Researcher: A phenylalanine sits on a strand beside a helix in our target, eukaryotic dynein light chain, and a nanobody is modelled against that site.

The target sequence is: MSEELQQESVDITSAALEKFTIEKDIAAQIKKEFDRRHGPTWHVVVGKNFGSYVTHETKHFIYFYVGSLAILIWKS

The starting nanobody is: QVQLVESGGGLVQAGGSLKVSCAASGRTFDLQLMAWFRQAPGKEREFVSGILRDGSTNYADSVKGRFTISRDNTKNTVSLQMDSLKPEDTAVYYCAASQIGLIGLRGERYFDYWGQGTQVTVSS

The predicted pose of the binder on its target:
């Protein structure tokens, strides 16, 4: 993913964390904002301990931590 | 709390080399991204280089091929080896750290912890 998209992902995630504390609500807000800005269809998982196995479009996959919270964002 | 302390700055001739180091202390477990920024007189602070806990690196175009960032996770230190130094590299070099683990982060706003800076002066 481009550096611009990486920074946007962090900014969107940070805004979601200001409004919500429940992991599924954080994920829903991030997905909603990505779909709105970049078009469907984006998928988001938020949690502290999960495995993942996903198929994604080239350069449309980002995985990062905010502290101990893991954020997975992808488009398929 | 996390504290960052830089060392190794100084005066060096153009074409020379210098290594700056940064020691992190305190609650360092969550530090994912460590980086160097620099601020020249009359200019805004700019990203120089970053390194993730897993060793992935990023460099500003102006320093690629000349600067090498390295990290020791057991000692919680980050170093910047600066070779082929130019007068344009003269600046205060700041160590910074973030809990956010993305190598593409270059903006100051993503870094929660900052050192006091160390002066690097490159004479012509």

Numbering runs sequentially along each chain, without an antibody scheme. How do they meet?

Modeller: Every structure and binding effect here is computed, and none is measured. In the binder's CDR3, L102 rests against target Q6, I62 and F64, while binder I100, L105 and Y110 gather around target V10. Binder R106 and R109 form salt bridges with target E3 and D11, respectively. Each round makes swaps in the best binder so far, the template.

Researcher: Where does G101L with L102F, R106H and Y110S fall: stronger binder, weaker binder, or no change?

Modeller: A much weaker binder, by prediction, with no reliable pose. These CDR3 swaps enlarge G101, which grazes target F64 and Y65, and the leucine between helix and strand. They also remove the arginine paired with target E3 and the tyrosine lying along target Q7, V10 and D11. Crowding and lost helix contacts are both plausible, but no swap is isolated. The starting design remains the template.

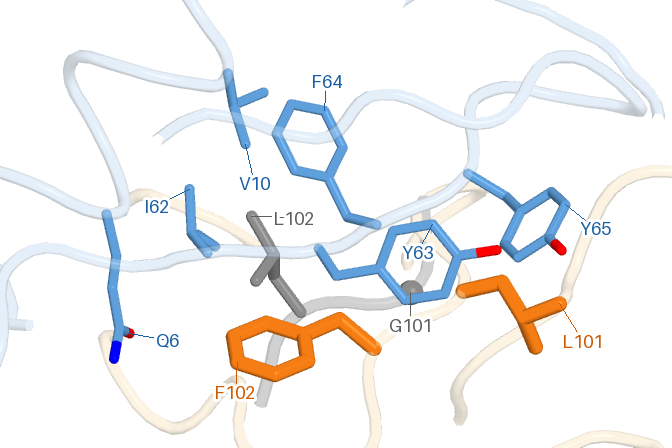
Binder swaps L102F and G101L near target Q6, I62, F64 and Y65, with old side chains gray, new ones orange and target residues blue. Throughout, dashed lines are the polar contacts of just the one model drawn; the description keeps to bonds found in a majority of the models.

Researcher: Is the variant with Q32R and L105I predicted to bind more strongly?

Modeller: Yes, it appears to, and it becomes the template. In CDR1, Q32 has no lasting contact, whereas R32 lies against target Y65 and hydrogen-bonds to the backbone of target G67. Binder I105 meets target Q7 and V10 just as leucine does. Arginine's reach and hydrogen-bond donors offer a likely explanation, though the swaps share the credit.

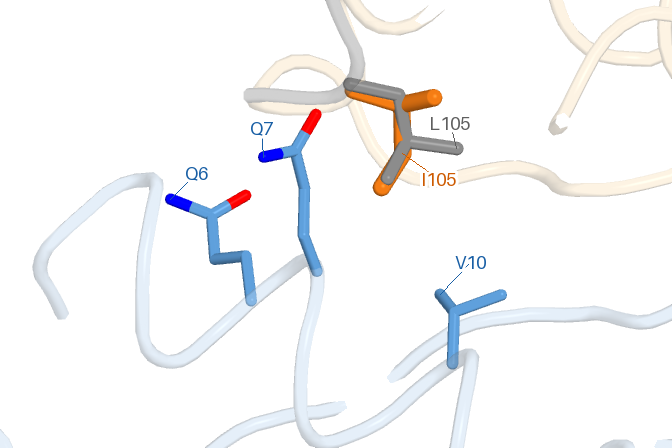
Binder swap L105I beside target Q6, Q7 and V10.

Researcher: Do L33R and I105L reduce binding?

Modeller: Yes, they reduce predicted binding, so neither is kept. Binder position 33 makes no steady contact with either side chain. Leucine at 105 adds target Q6 to its contacts with Q7 and V10, but binder N58 loses its hydrogen bond to target E3, and the backbones of binder R106 and G107 lose theirs to target Q7. The swaps may shift how the binder sits on the helix.

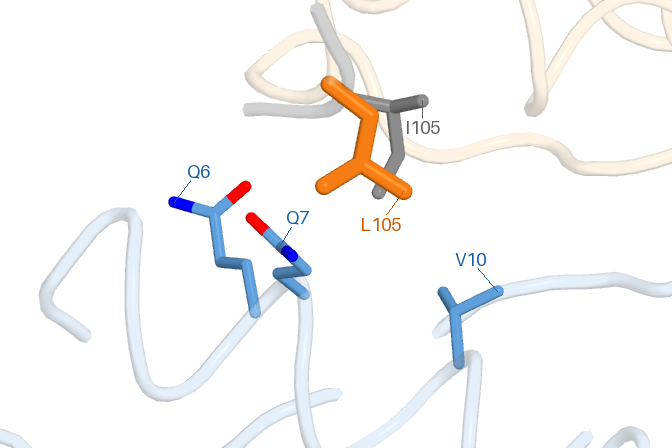
Binder swap I105L beside target Q6, Q7 and V10.

Researcher: How does the variant with L102S and G104K bind compared with the template?

Modeller: It is predicted to bind far more weakly, without a dependable pose, and is dropped. Serine is too short and polar to reproduce leucine's packing against target Q6, I62 and F64. Lysine adds bulk where the backbone of binder G104 hydrogen-bonds to target Q6. Either could unseat the loop.

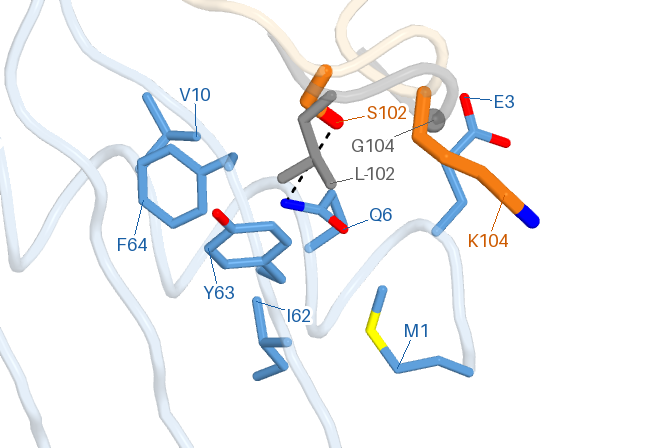
Binder swaps L102S and G104K near target E3, Q6, I62 and F64.

Researcher: Would you class D30Q with I100P as affinity-enhancing, affinity-reducing or neutral?

Modeller: Strongly affinity-reducing in the prediction, so the template stands. There, binder D30 in CDR1 touches target G67, and binder I100 covers target V10. The variant cannot be placed with confidence. Proline may distort CDR3 by restricting its backbone, but D30Q could contribute too.

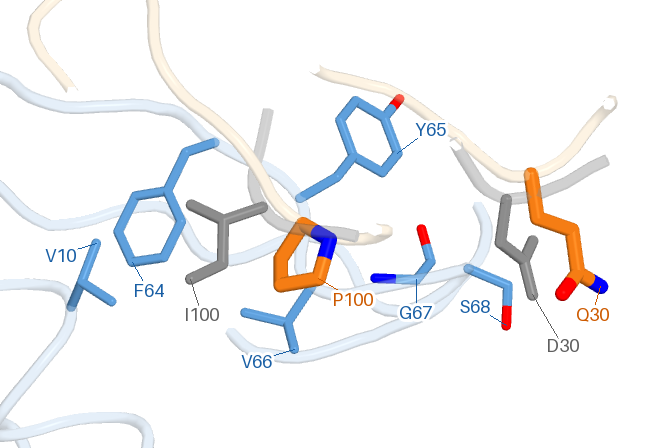
Binder swaps I100P and D30Q, laid onto the earlier design's pose, near target V10, Y65 and G67.

Researcher: Take R32Y, G101S, I103M and G104D together. Stronger, weaker or unchanged?

Modeller: Far weaker as modelled, with no settled pose, and none is kept. In the template, binder R32 reaches target Y65 and G67, and binder G101 pairs backbone to backbone with Y65. Binder I103 only brushes target Q6, to which the G104 backbone bonds. Replacing the glycines may restrict the loop, and aspartate might be repelled by target E3, but these causes cannot be separated.

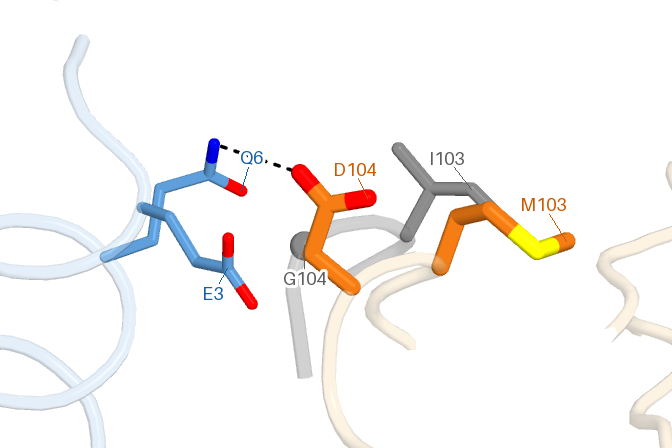
Binder swaps G104D and I103M near target E3 and Q6.

Researcher: Is L102S with G107I predicted to strengthen binding?

Modeller: No, it appears to bind far more weakly, its modelled placement is uncertain, and the template stays. Serine again removes the nonpolar side chain facing target I62 and F64. Isoleucine replaces a glycine whose backbone bonds to target Q7. The repeated loss with L102S suggests that this packing matters, although serine never comes alone.

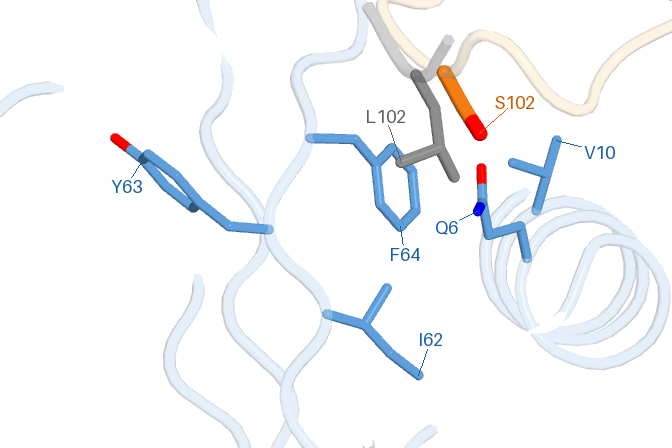
Binder swap L102S near target Q6, I62 and F64.

Researcher: Do L102I and Y110A reduce binding?

Modeller: Yes, predicted binding falls sharply, no convincing pose emerges, and the pair is dropped. Isoleucine keeps position 102 hydrophobic, the milder change chemically. Alanine removes the ring that spans target Q7, V10 and D11, along with the hydroxyl available for hydrogen bonds to D11 and the Q7 backbone. That makes Y110A the likelier cause.

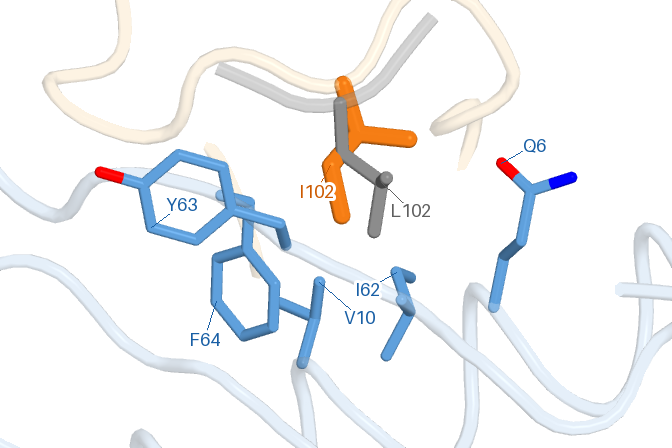
Binder swap L102I near target Q6, I62 and F64.

Researcher: Describe how the variant with R32K and G101R compares with the template.

Modeller: It is expected to bind about as well, and the template is unchanged. Binder K32 only skims target G67, giving up arginine's hydrogen bond there and its packing on target Y65. Binder R101 keeps the backbone bond to Y65 and now also lies against that residue. The gain may offset the loss.

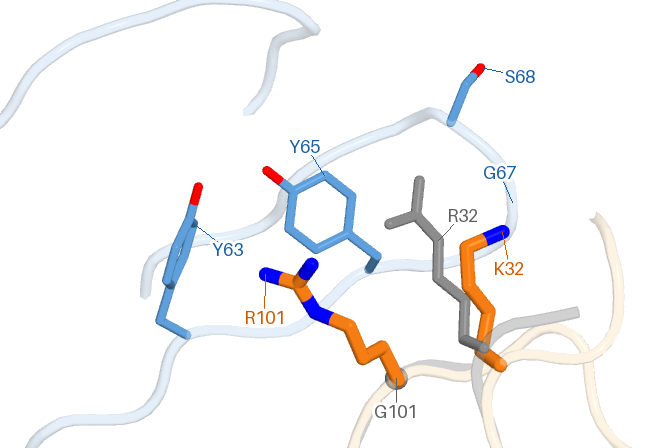
Binder swaps G101R and R32K near target Y63, Y65 and G67.

Researcher: Classify Q99V with L102I: affinity-enhancing, affinity-reducing or neutral?

Modeller: Affinity-enhancing, by prediction, and both enter the template. Binder V99 keeps the backbone hydrogen bond with target G67 but loses glutamine's packing there. Binder I102 touches target Q6 and F64, though no longer I62, and the backbones of binder R106 and G107 release target Q7. These contacts do not explain the gain. Still, isoleucine is evidently acceptable at 102 here, which adds to the suspicion of Y110A.

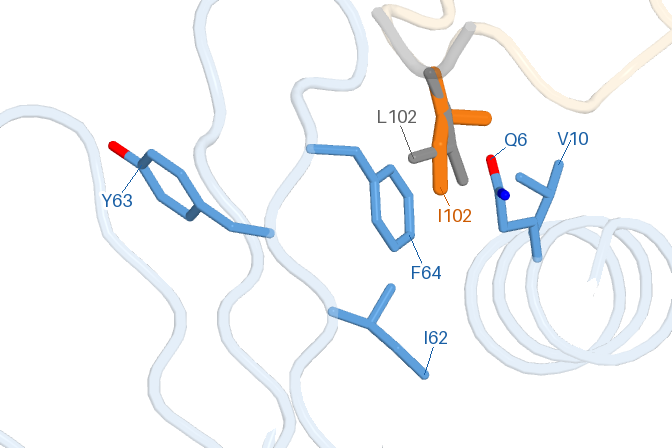
Binder swap L102I among target Q6, V10, I62 and F64.

Researcher: Does N58F with G101R sort as stronger, weaker or no change?

Modeller: Much weaker in the computation, with no trustworthy pose, so neither stays. Phenylalanine cannot supply the hydrogen bond from N58, in CDR2, to target E3, and a large nonpolar ring suits that acidic neighbour poorly. Since G101R preserves its backbone bond to target Y65 in the earlier round, N58F looks more suspect, although the template and partner swap differ.

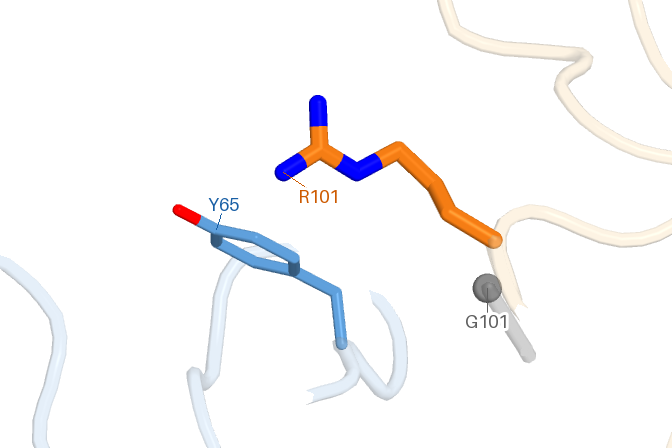
Binder swap G101R beside target Y65.

Researcher: Is the variant with R32K and G101P predicted to bind more strongly?

Modeller: No, it is predicted to be far weaker, finds no clear pose and is discarded. R32K is tolerated alongside G101R, despite giving up its packing on target Y65, so the contrast points to position 101. Proline lacks a backbone NH and constrains the chain, which probably disrupts the backbone pairing with Y65.

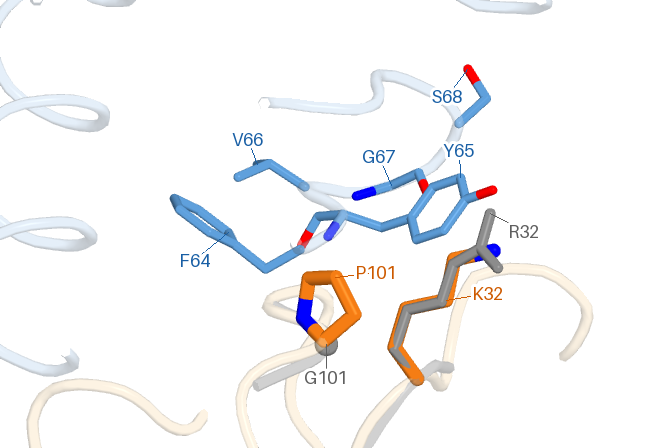
Binder swaps R32K and G101P, laid onto the earlier design's pose, near target F64, Y65 and G67.

Researcher: Do F29S and I105V reduce binding?

Modeller: No, predicted binding holds about level, and the template stays. Binder position 29 has no persistent contact either way. In this template I105 touches only target Q7, while valine meets Q7 and V10, and the binder's R106 backbone regains its bond to Q7. The added contacts bring no clear advantage.

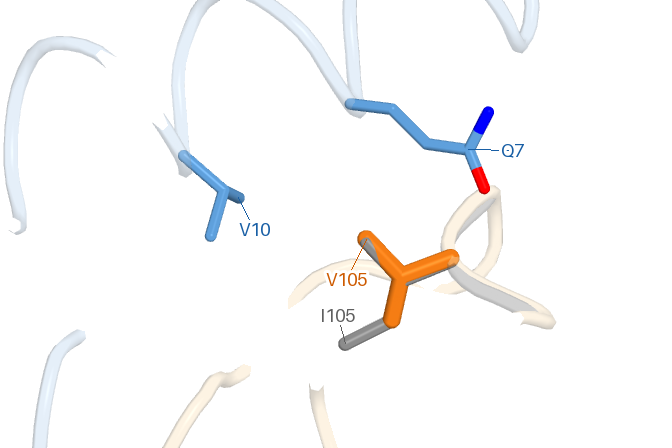
Binder swap I105V beside target Q7 and V10.

Researcher: How does binding compare with the template when F29S, L33R, I103T and I105V come together?

Modeller: It is modelled as tighter, and all four join the template. Binder V105 again meets target Q7 and V10, T103 grazes target Q6 as isoleucine does, and binder S29 and R33 make no steady contact. Binder N58 loses its bond to target E3, and binder Y110 stops packing against target Q7 and D11, so the contacts leave the gain unexplained. L33R and I103T distinguish this round from the previous one. Perhaps polar side chains suit these peripheral positions.

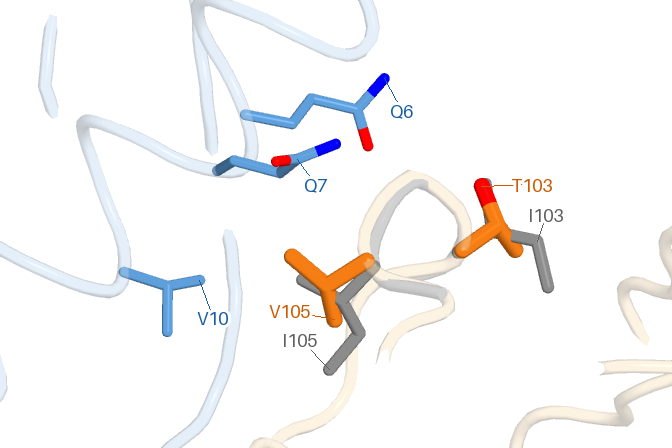
Binder swaps I105V and I103T near target Q6, Q7 and V10.

Researcher: Is I100Y with V105P affinity-enhancing, affinity-reducing or neutral?

Modeller: About neutral in the prediction, so neither is adopted. Binder Y100 reaches beyond target V10 to S14, F64 and V66, while proline keeps valine's contacts with target Q7 and V10. Binder R32 adds packing on target G67, and binder Y110 recovers its packing on target Q7 and D11. A broader interface is not necessarily a better one.

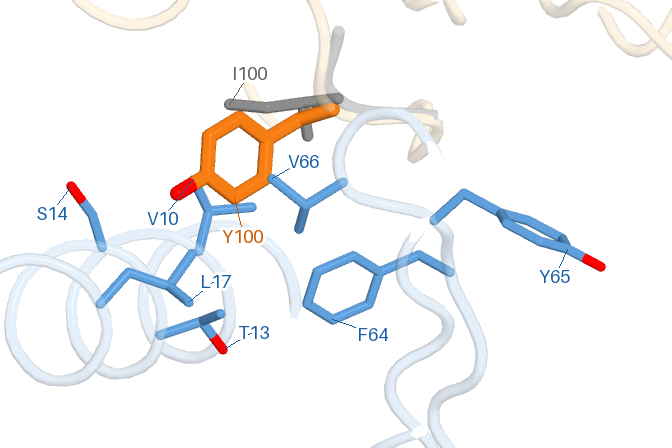
Binder swap I100Y near target V10, S14, F64 and V66.

Researcher: Sort I102L with V105L: stronger binder, weaker binder or no change?

Modeller: A weaker binder, as computed, so the template stands. With either side chain, binder 102 touches target Q6, I62 and F64, and binder 105 touches target Q7 and V10. Binder Y110 even regains packing on Q7, so the contacts give no reason. Isoleucine and valine branch next to the backbone and may shape this loop more favorably than leucines.

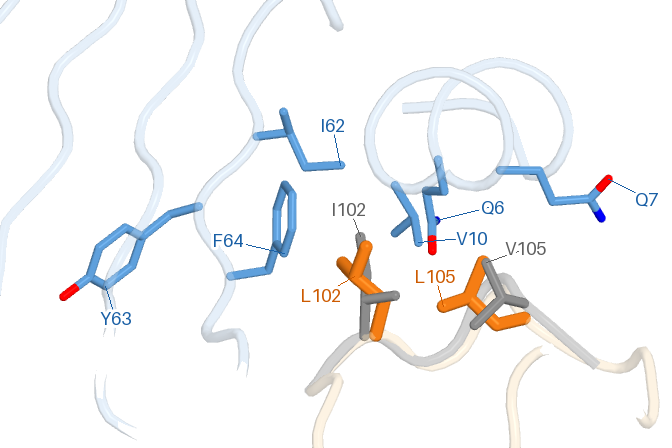
Binder swaps I102L and V105L near target Q6, Q7, V10, I62 and F64.

Researcher: Are D30E, R32E, T103V and Y110M together predicted to give stronger binding?

Modeller: No, predicted binding is far weaker, the pose is unresolved, and none is kept. R32E reverses the charge facing target Y65 and G67, and methionine cannot replace tyrosine's hydrogen bond to target D11. These seem likelier causes than the milder swaps at binder 30, against target G67, and binder 103, near target Q6, but none is isolated.

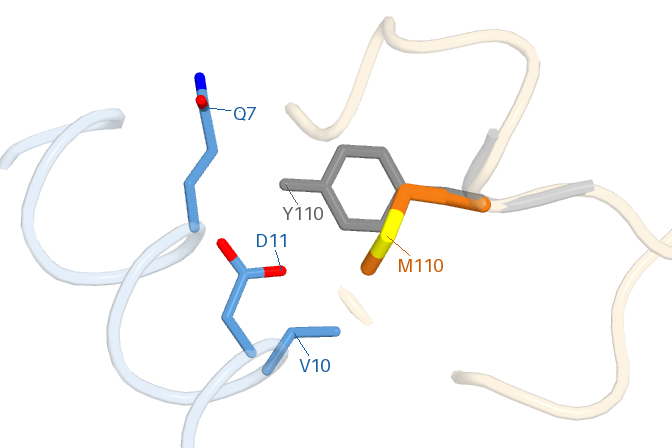
Binder swap Y110M, laid onto the earlier design's pose, near target Q7, V10 and D11.

Researcher: Do I100T and G104I reduce binding?

Modeller: Yes, greatly, according to the prediction, which gives no secure pose. The pair is dropped. Threonine offers target V10 less nonpolar surface, and isoleucine may crowd the spot where the binder's backbone bonds to target Q6. Lysine, aspartate and isoleucine at 104 all accompany large losses, suggesting a need for glycine, though each comes with other swaps.

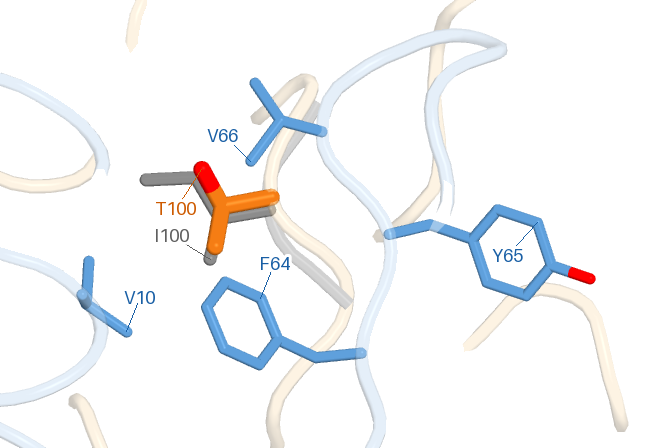
Binder swap I100T near target V10, F64 and V66.

Researcher: Which design comes out best overall?

Modeller: The one carrying F29S, Q32R, L33R, Q99V, L102I, I103T and L105V relative to the start. It is predicted to bind far better than the starting design, with moderate confidence in its interface.

Its sequence is: QVQLVESGGGLVQAGGSLKVSCAASGRTSDLRRMAWFRQAPGKEREFVSGILRDGSTNYADSVKGRFTISRDNTKNTVSLQMDSLKPEDTAVYYCAASVIGITGVRGERYFDYWGQGTQVTVSS

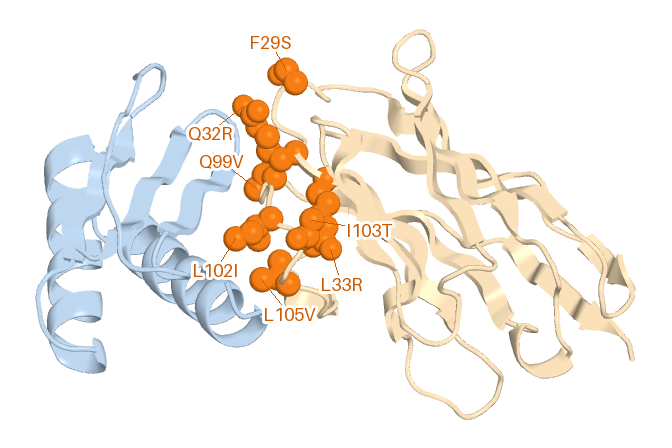
The whole final complex, with the target pale blue, the binder pale orange and side chains that differ from the start as orange spheres.

Researcher: What does this target want from a binder?

Modeller: The predictions favor a hydrophobic CDR3 patch across the target's helix and strand: binder I100 on target V10, I102 against target Q6, I62 and F64, and V105 on target Q7 and V10. Beside it, binder V99 and G101 pair with the backbones of target G67 and Y65, and arginine at binder 32 reaches that same stretch. Binder R106 and R109 complement target E3 and D11, while tyrosine at binder 110 both covers V10 and hydrogen-bonds to D11.

Because the swaps come in groups, the warnings are inferences. In the binder, the predictions argue against proline at 100 or 101, serine at 102, leucines at 102 and 105 together, glutamate at 32, phenylalanine at 58, and replacing G104 or Y110.